User: The target is S-adenosylmethionine decarboxylase proenzyme from Bacillales.

Target sequence: MMEEYSTFGRHCAVDAWGIDFELINDAEFLKSRMVEAAEKSGAHVLSVQYKQFEPQGATVLVLLSESHLSIHTYPEKGFAALDCYTCGDTVDPEVAINYLLGILKPETAYPKLLKRGEGPIEIIR

Starting nanobody binder, numbered sequentially along the chain: QLQLQESGPGLVKPSETLSLTCTVSGGDSFLLLAYWGWIRQPPGKGLEWIGHIFVGQDPIYNPSLENRVTISVDTSKNQFSLKLSSVTAADTAVYYCARSLKIGILRFLENIDYRGQGTLVTVSS

Predicted structure:
């Protein structure tokens, strides 16, 4: 939120592999779970754009007051790319991502957490 | 640098409960986005998986431990714990806490990327 012009933000990016084809080839399912994840984290959802691709795959973009949560899927590879960026320090982007990974149950996930807006972009982990 | 440290009593009487805590250091919210688990190595034997947990989900346990095991997480302290009830001499082992990034996989032992130094627990009168 916007009281002191802080540019600080945290950005969590995750590549997730070994996910069930049907879960990540269902844009309506993903949209609903993404909204749930955002709300679980304490973020405020402003709007959602999503697309079910042919022959497979989905993209869901959730606009938050705190910035965004997104997913892009490749069901034929069991793969999803997720990211959540939140401005300030009141909403932790890992919370929304963790919620989604608990639902998607990938065999493997590779997270990175970035600190932004305070000099060079820093990889925290 | 992720670090895992086991703590707890090294001697437990038969029929009592073995209780260990793993303290995770090296970051804020570090327990999310991974599996956290317990393994053990009895004298002269191989490693045995006890169970693991993804924060926000029910733990998954080795069926051979017949519901004697409880794994829990305290995210505020960056700790997770093991309780093993009704111990016998067969539960004497070196106990390790560990992490796996292979979310959703039941083969925890094969996918550990960080492990503690281990702590010997002896079950004896």
């Amino acid at each position: 939120m916007m009281e002191e012009y802080s540019t600080f933000g945290r950005h969590c990016a995750v590549d997730a592999w070994g996910i069930d084809f049907e879960l990540i080839n269902d844009a309506e399912f993903l949209k609903s779970r993404m909204v749930e994840a955002a709300e679980k984290s304490g973020a405020h959802v402003l709007s959602v754009q999503y697309k079910q691709f042919e022959p497979q795959g989905a993209t869901v973009l959730v606009l938050l007051s705190e910035s965004h949560l997104s997913i892009h899927t490749y069901p034929e590879k069991g793969f999803a790319a997720l990211d959540c960026y939140t401005c300030g320090d009141t909403v932790d982007p890992e919370v929304a991502i963790n919620y989604l990974l608990g639902i998607l149950k990938p065999e493997t996930a590779y997270p990175k957490l970035l600190k932004r807006g305070e000099g060079p972009i820093e990889i925290i982990r | 640098q992720l670090q895992l440290q086991e703590s707890g009593p090294g001697l437990v009487k038969p029929s009592e409960t073995l209780s260990l805590t793993c303290t995770v250091s090296g970051g804020d919210s570090f327990l999310l986005l991974a599996y956290w688990g317990w393994i053990r190595q009895p004298p002269g034997k191989g490693l045995e998986w006890i169970g693991h947990i993804f924060v926000g989900q029910d733990p998954i346990y080795n069926p051979s431990l017949e519901n004697r095991v409880t794994i829990s997480v305290d995210t505020s302290k960056n700790q997770f714990s093991l309780k093993l009830s009704s111990v016998t001499a067969a539960d004497t082992a070196v106990y390790y806490c560990a992490r796996s990034l292979k979310i959703g996989i039941l083969r925890f032992l094969e996918n550990i990327d960080y492990r503690g130094q281990g702590t010997l627990v002896t079950v004896s009168s």

Reply: All structures and binding effects here are model predictions, so experiments might show something different.

User: What happens in the first trial, with D28H, F30Q and F54Q in the binder?

Reply: D28 grazes target E94, F30 rests on target R125, and F54 covers target N98, L101 and G102. The combination is predicted to be damaging, so the starting design remains the current lead. No reliable pose emerges. Losing aromatic packing may be the cause, though the mutations cannot be judged separately.

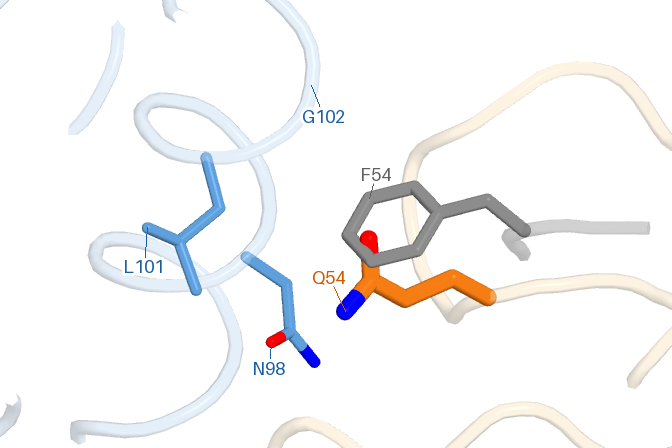
F54Q beside target N98, L101 and G102, with the old side chain gray, the new one orange and target residues blue. Each close-up shows one of several predicted models, with close polar atoms joined by dashes; the text counts only contacts that most of the models share.

User: What about G104N alone?

Reply: G104, in the binder's CDR3 loop, forms a backbone hydrogen bond with target P106. Asparagine here is predicted to be damaging. The variant cannot be placed with confidence, so contacts do not explain the result.

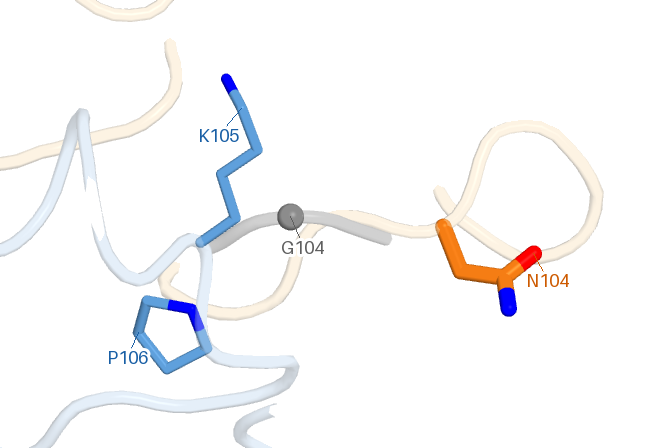
G104N overlaid on the current lead's pose, near target K105 and P106.

User: And K102N, I103V and G104A together?

Reply: K102 lies against target T108. I103 touches target P106 and A109 and pairs its backbone with E107, while G104 bonds to target P106. The prediction is that this set is damaging. There is no dependable pose, but changing consecutive residues could disturb how CDR3 lines up with the target strand.

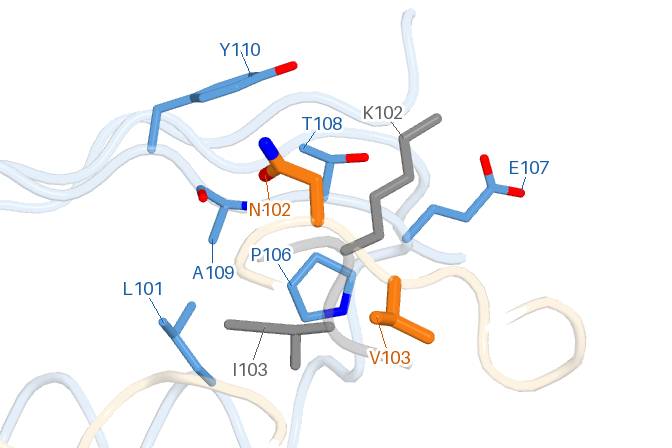
I103V and K102N overlaid on the current lead's pose, along target P106 to Y110.

User: How does L33S fare?

Reply: L33, in CDR1, sits among target E94, I97, N98 and P111, with a backbone hydrogen bond to N98. Serine is predicted to be damaging. Its placement is uncertain, but a small polar side chain probably cannot replace leucine's nonpolar packing.

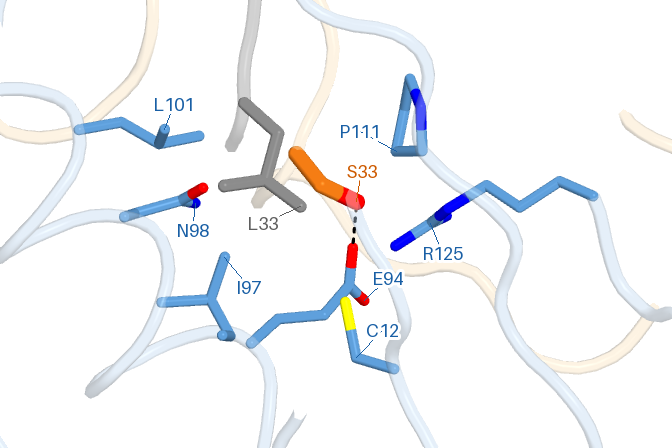
L33S among target E94, I97, N98 and P111.

User: What do F30S, K102V and L106R do?

Reply: F30 contacts target R125, K102 contacts target T108, and L106 has no steady partner. Together the mutations are predicted to be strongly advantageous, and all three enter the current lead.

V102 now lies against target Y110, S30 only brushes target E94 and R125, and R106 has no lasting contact. Binder D28 gains packing with target I124 and R125 and a salt bridge to R125, while G104 loses its bond to target P106. Valine may suit the tyrosine ring, and the smaller serine may let D28 reach the arginine, but no mutation can take sole credit.

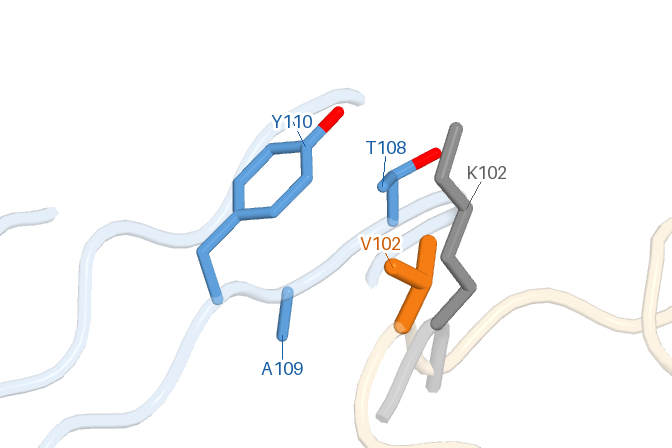
K102V in superimposed binders, beside target T108, A109 and Y110.

User: What comes of D28Y, S30R and F54D?

Reply: D28 touches target I124 and pairs with R125, S30 skims target E94 and R125, and F54 rests on target N98 and L101. This trial is predicted to be severely damaging, and it yields no trustworthy pose. Plausible causes are removing the salt bridge, adding positive charge near target R125, and putting an acid against nonpolar target L101.

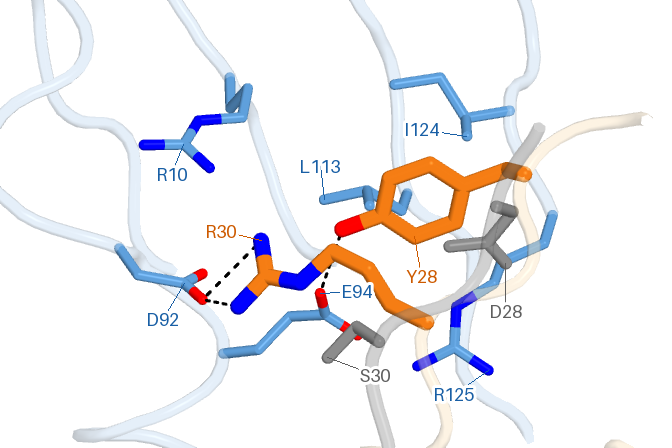
D28Y and S30R near target E94, I124 and R125.

User: How about V55D with G104K?

Reply: The V55 backbone hydrogen-bonds to target N98, and G104 lightly touches target E107. The pair is predicted to be highly damaging. With no credible pose, the cause is unclear, though either new charge could be hard to accommodate.

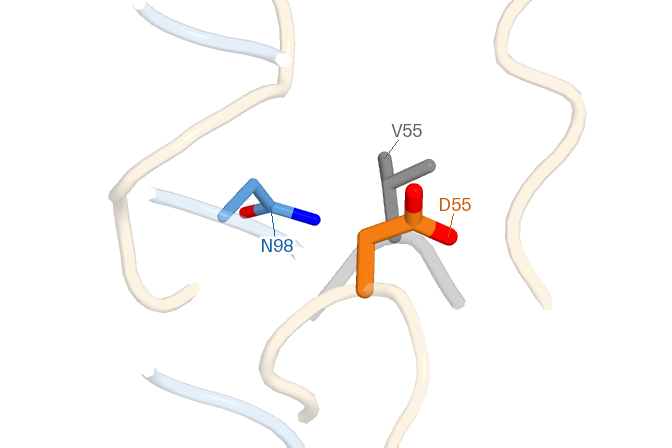
V55D next to target N98.

User: And L33R with I103Q?

Reply: L33 nestles among target E94, I97, N98 and P111. I103 now rests on target A109 and pairs its backbone with T108 and A109. Replacing both is predicted to be very damaging. The binding arrangement is unresolved, but polar side chains probably suit these sites less well than hydrocarbon ones.

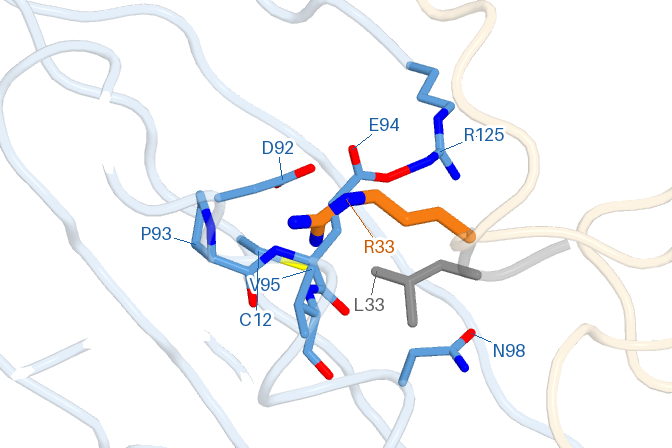
L33R overlaid on the current lead's pose, near target E94, V95 and N98.

User: What does I105R do?

Reply: I105 makes only glancing contact with target E107. Arginine is predicted to be advantageous and joins the current lead. R105 forms a backbone-to-backbone hydrogen bond with target E107, and binder I103 gains contact with target P111. The new bond does not use the side chain, so arginine may help indirectly, with its charge settling the loop near the glutamate.

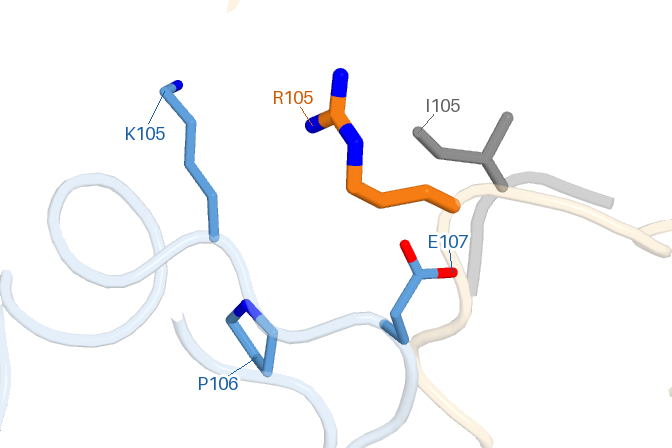
I105R beside target K105, P106 and E107.

User: What is the effect of L32V?

Reply: L32 lies across E94, V95 and N98 on the target helix, and its backbone bonds to target R125. Shortening it is predicted to be strongly damaging. V32 keeps these contacts except V95, and binder Q57 loses a hydrogen bond to target K105. Leucine's extra reach seems to matter for spanning the helix.

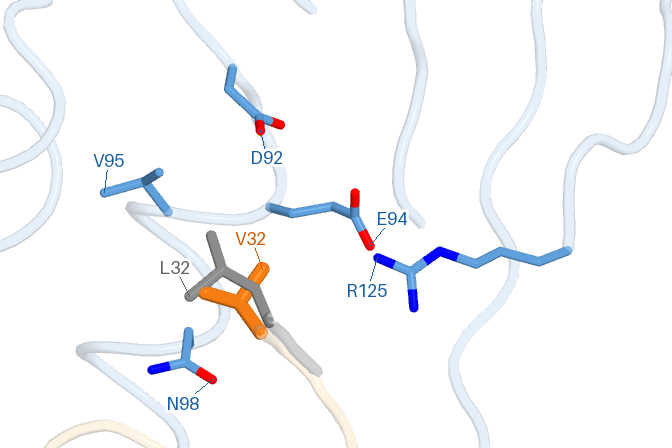
L32V with target E94, V95, N98 and R125.

User: What if L32I is combined with L33F?

Reply: Both leucines touch target E94 and N98, with L32 also reaching target V95 and L33 target I97. The predicted effect is severely damaging, and no convincing pose is found. Both replacements are hydrophobic, so shape is the likelier problem, whether isoleucine's earlier branch or phenylalanine's bulk.

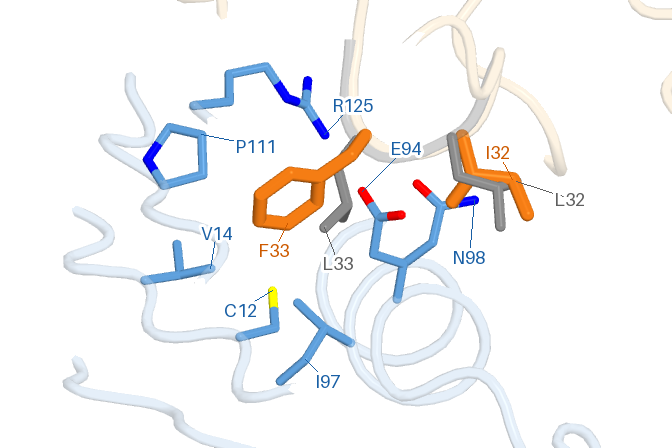
L33F and L32I near target E94, I97, N98 and P111.

User: How do L33V and G104D fare together?

Reply: L33 contacts target E94, I97 and N98, while G104 just brushes target E107 and T108. This pair is predicted to be highly advantageous, and both mutations carry into the current lead.

V33 keeps those contacts and the backbone bond to target N98, and regains contact with target P111. D104 settles against target T108, while binder L32 loses its backbone bond to target R125. Compact valine may fit more snugly, and aspartate offers a contact surface that glycine lacks, but their contributions are not separated.

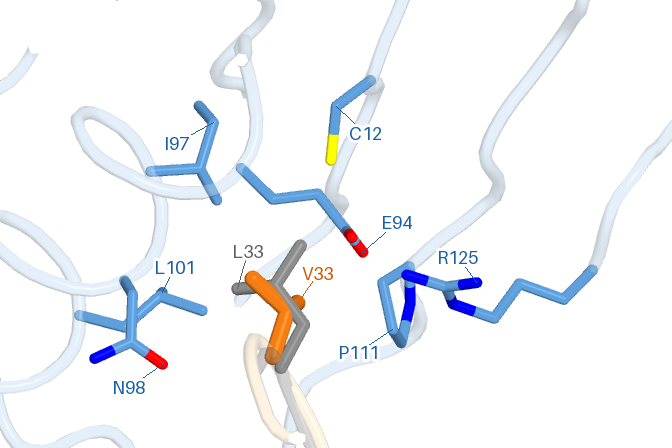
L33V among target E94, I97, N98 and P111.

User: What about D104T?

Reply: D104 leans on target T108. Threonine is predicted to be damaging, even though it keeps that contact and adds a hydrogen bond to T108. The contacts do not account for this, although aspartate's charge or shape may suit the loop better.

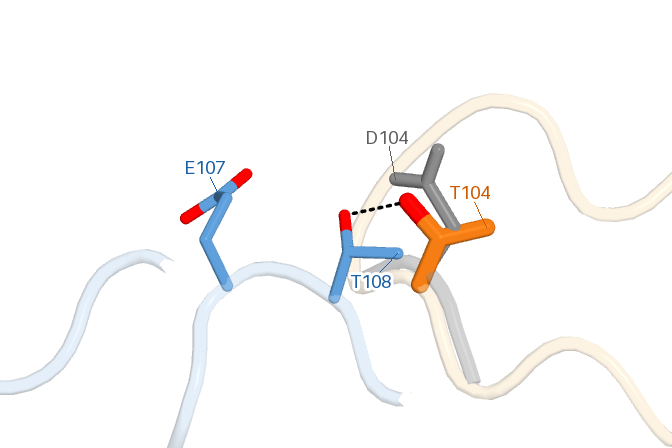
D104T beside target E107 and T108.

User: And V33H?

Reply: V33 fits among target E94, I97, N98 and P111. Histidine there is predicted to be very damaging, leaving no reliable pose. Its ring is probably too large and polar for a site that appears to prefer an aliphatic side chain.

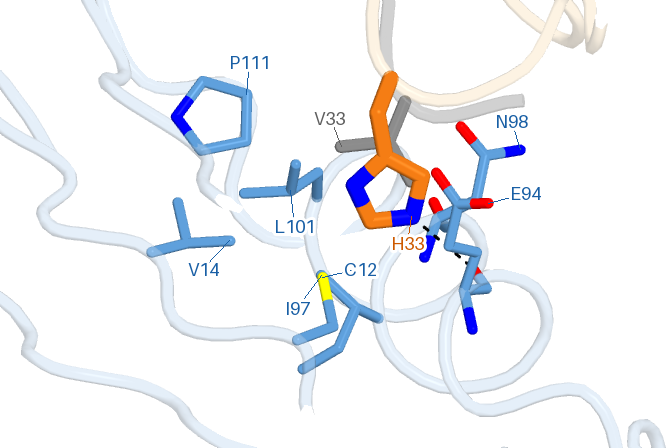
V33H among target E94, I97, N98 and P111.

User: What happens with L32G and I103L?

Reply: L32 spans target E94, V95 and N98. I103 touches target A109 and P111 and pairs its backbone with A109. The combination is predicted to be strongly damaging.

L103 preserves those contacts, but G32 only grazes target E94 and N98. The backbone bond of binder V33 moves from target N98 to E94, and D104 leaves target T108. Lost helix packing is the likelier cause, in line with L32V, though I103L may contribute.

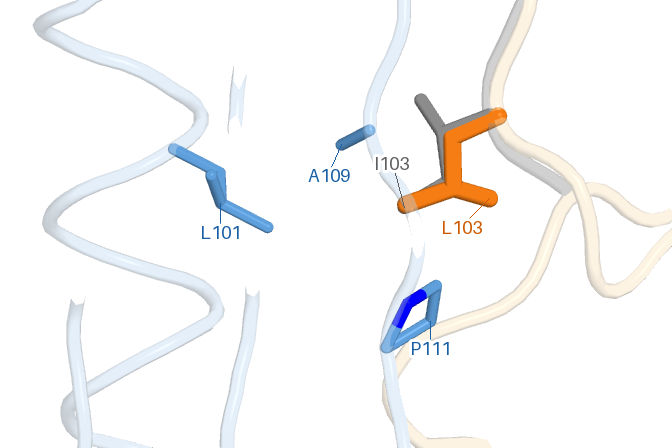
I103L near target L101, A109 and P111.

User: What does I103M do on its own?

Reply: I103 has the same partners, target A109 and P111. Methionine is predicted to be tolerated, with essentially no change, so the current lead keeps isoleucine. M103 retains the packing and the backbone bond, and binder S30 gains a backbone bond to target R125. The site seems able to accept another nonpolar chain of similar size.

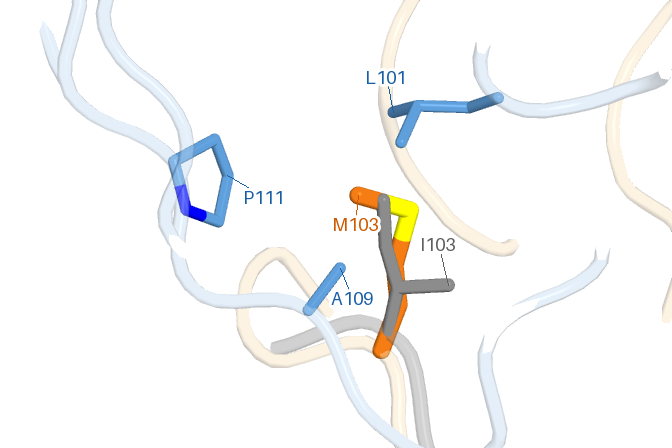
I103M near target L101, A109 and P111.

User: And V102L?

Reply: V102 rests against target Y110. The larger leucine is predicted to be severely damaging. It contacts target P111 instead, while binder I103 loses its own contact there, and binder Q57 gains a hydrogen bond to the backbone of target G102. Leucine may be giving up the tyrosine only to displace its neighbor.

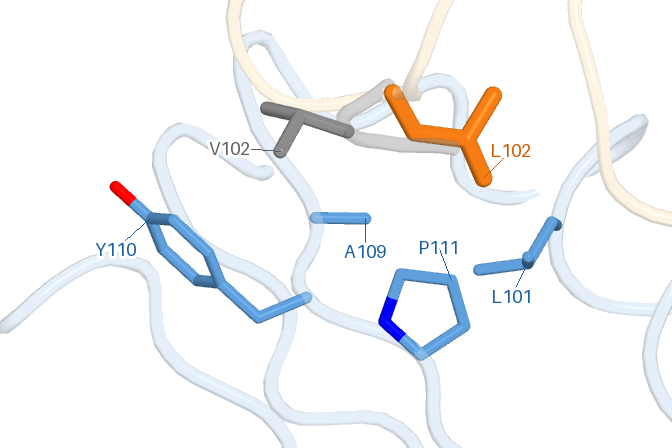
V102L beside target A109, Y110 and P111.

User: Which design ranks highest overall?

Reply: The current lead, carrying F30S, L33V, K102V, G104D, I105R and L106R. It is predicted to bind far better than the start, with a confidently modelled interface.

Its sequence is: QLQLQESGPGLVKPSETLSLTCTVSGGDSSLLVAYWGWIRQPPGKGLEWIGHIFVGQDPIYNPSLENRVTISVDTSKNQFSLKLSSVTAADTAVYYCARSLVIDRRRFLENIDYRGQGTLVTVSS

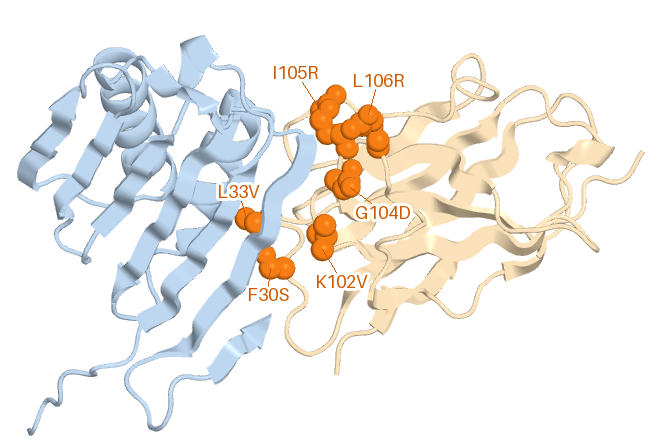
The final complex, with the target pale blue, the binder pale orange and side chains that differ from the start as orange spheres.

User: What does this target want from a binder?

Reply: The predictions favor closely fitted nonpolar side chains against the target helix. Binder position 32 does best with leucine, which reaches target V95, and position 33 with a compact aliphatic residue near target I97 and P111. Binder F54 covers target N98 and L101, while the backbones of V33 and V55 bond to that same N98.

Along the target strand, they favor valine at binder position 102 against target Y110, isoleucine or methionine at 103 against target A109 and P111, and aspartate over threonine at 104. Binder I103 and R105 supply backbone pairing. Complementary charges flank this core: in the final model, binder D28 forms a salt bridge with target R125, and binder R106 with target E107.

The predictions argue against shortening binder residue 32, placing polar or aromatic residues at 33, and enlarging valine to leucine at 102. Replacing D28, F54 or V55 also looks risky, though that evidence comes only from combined mutations.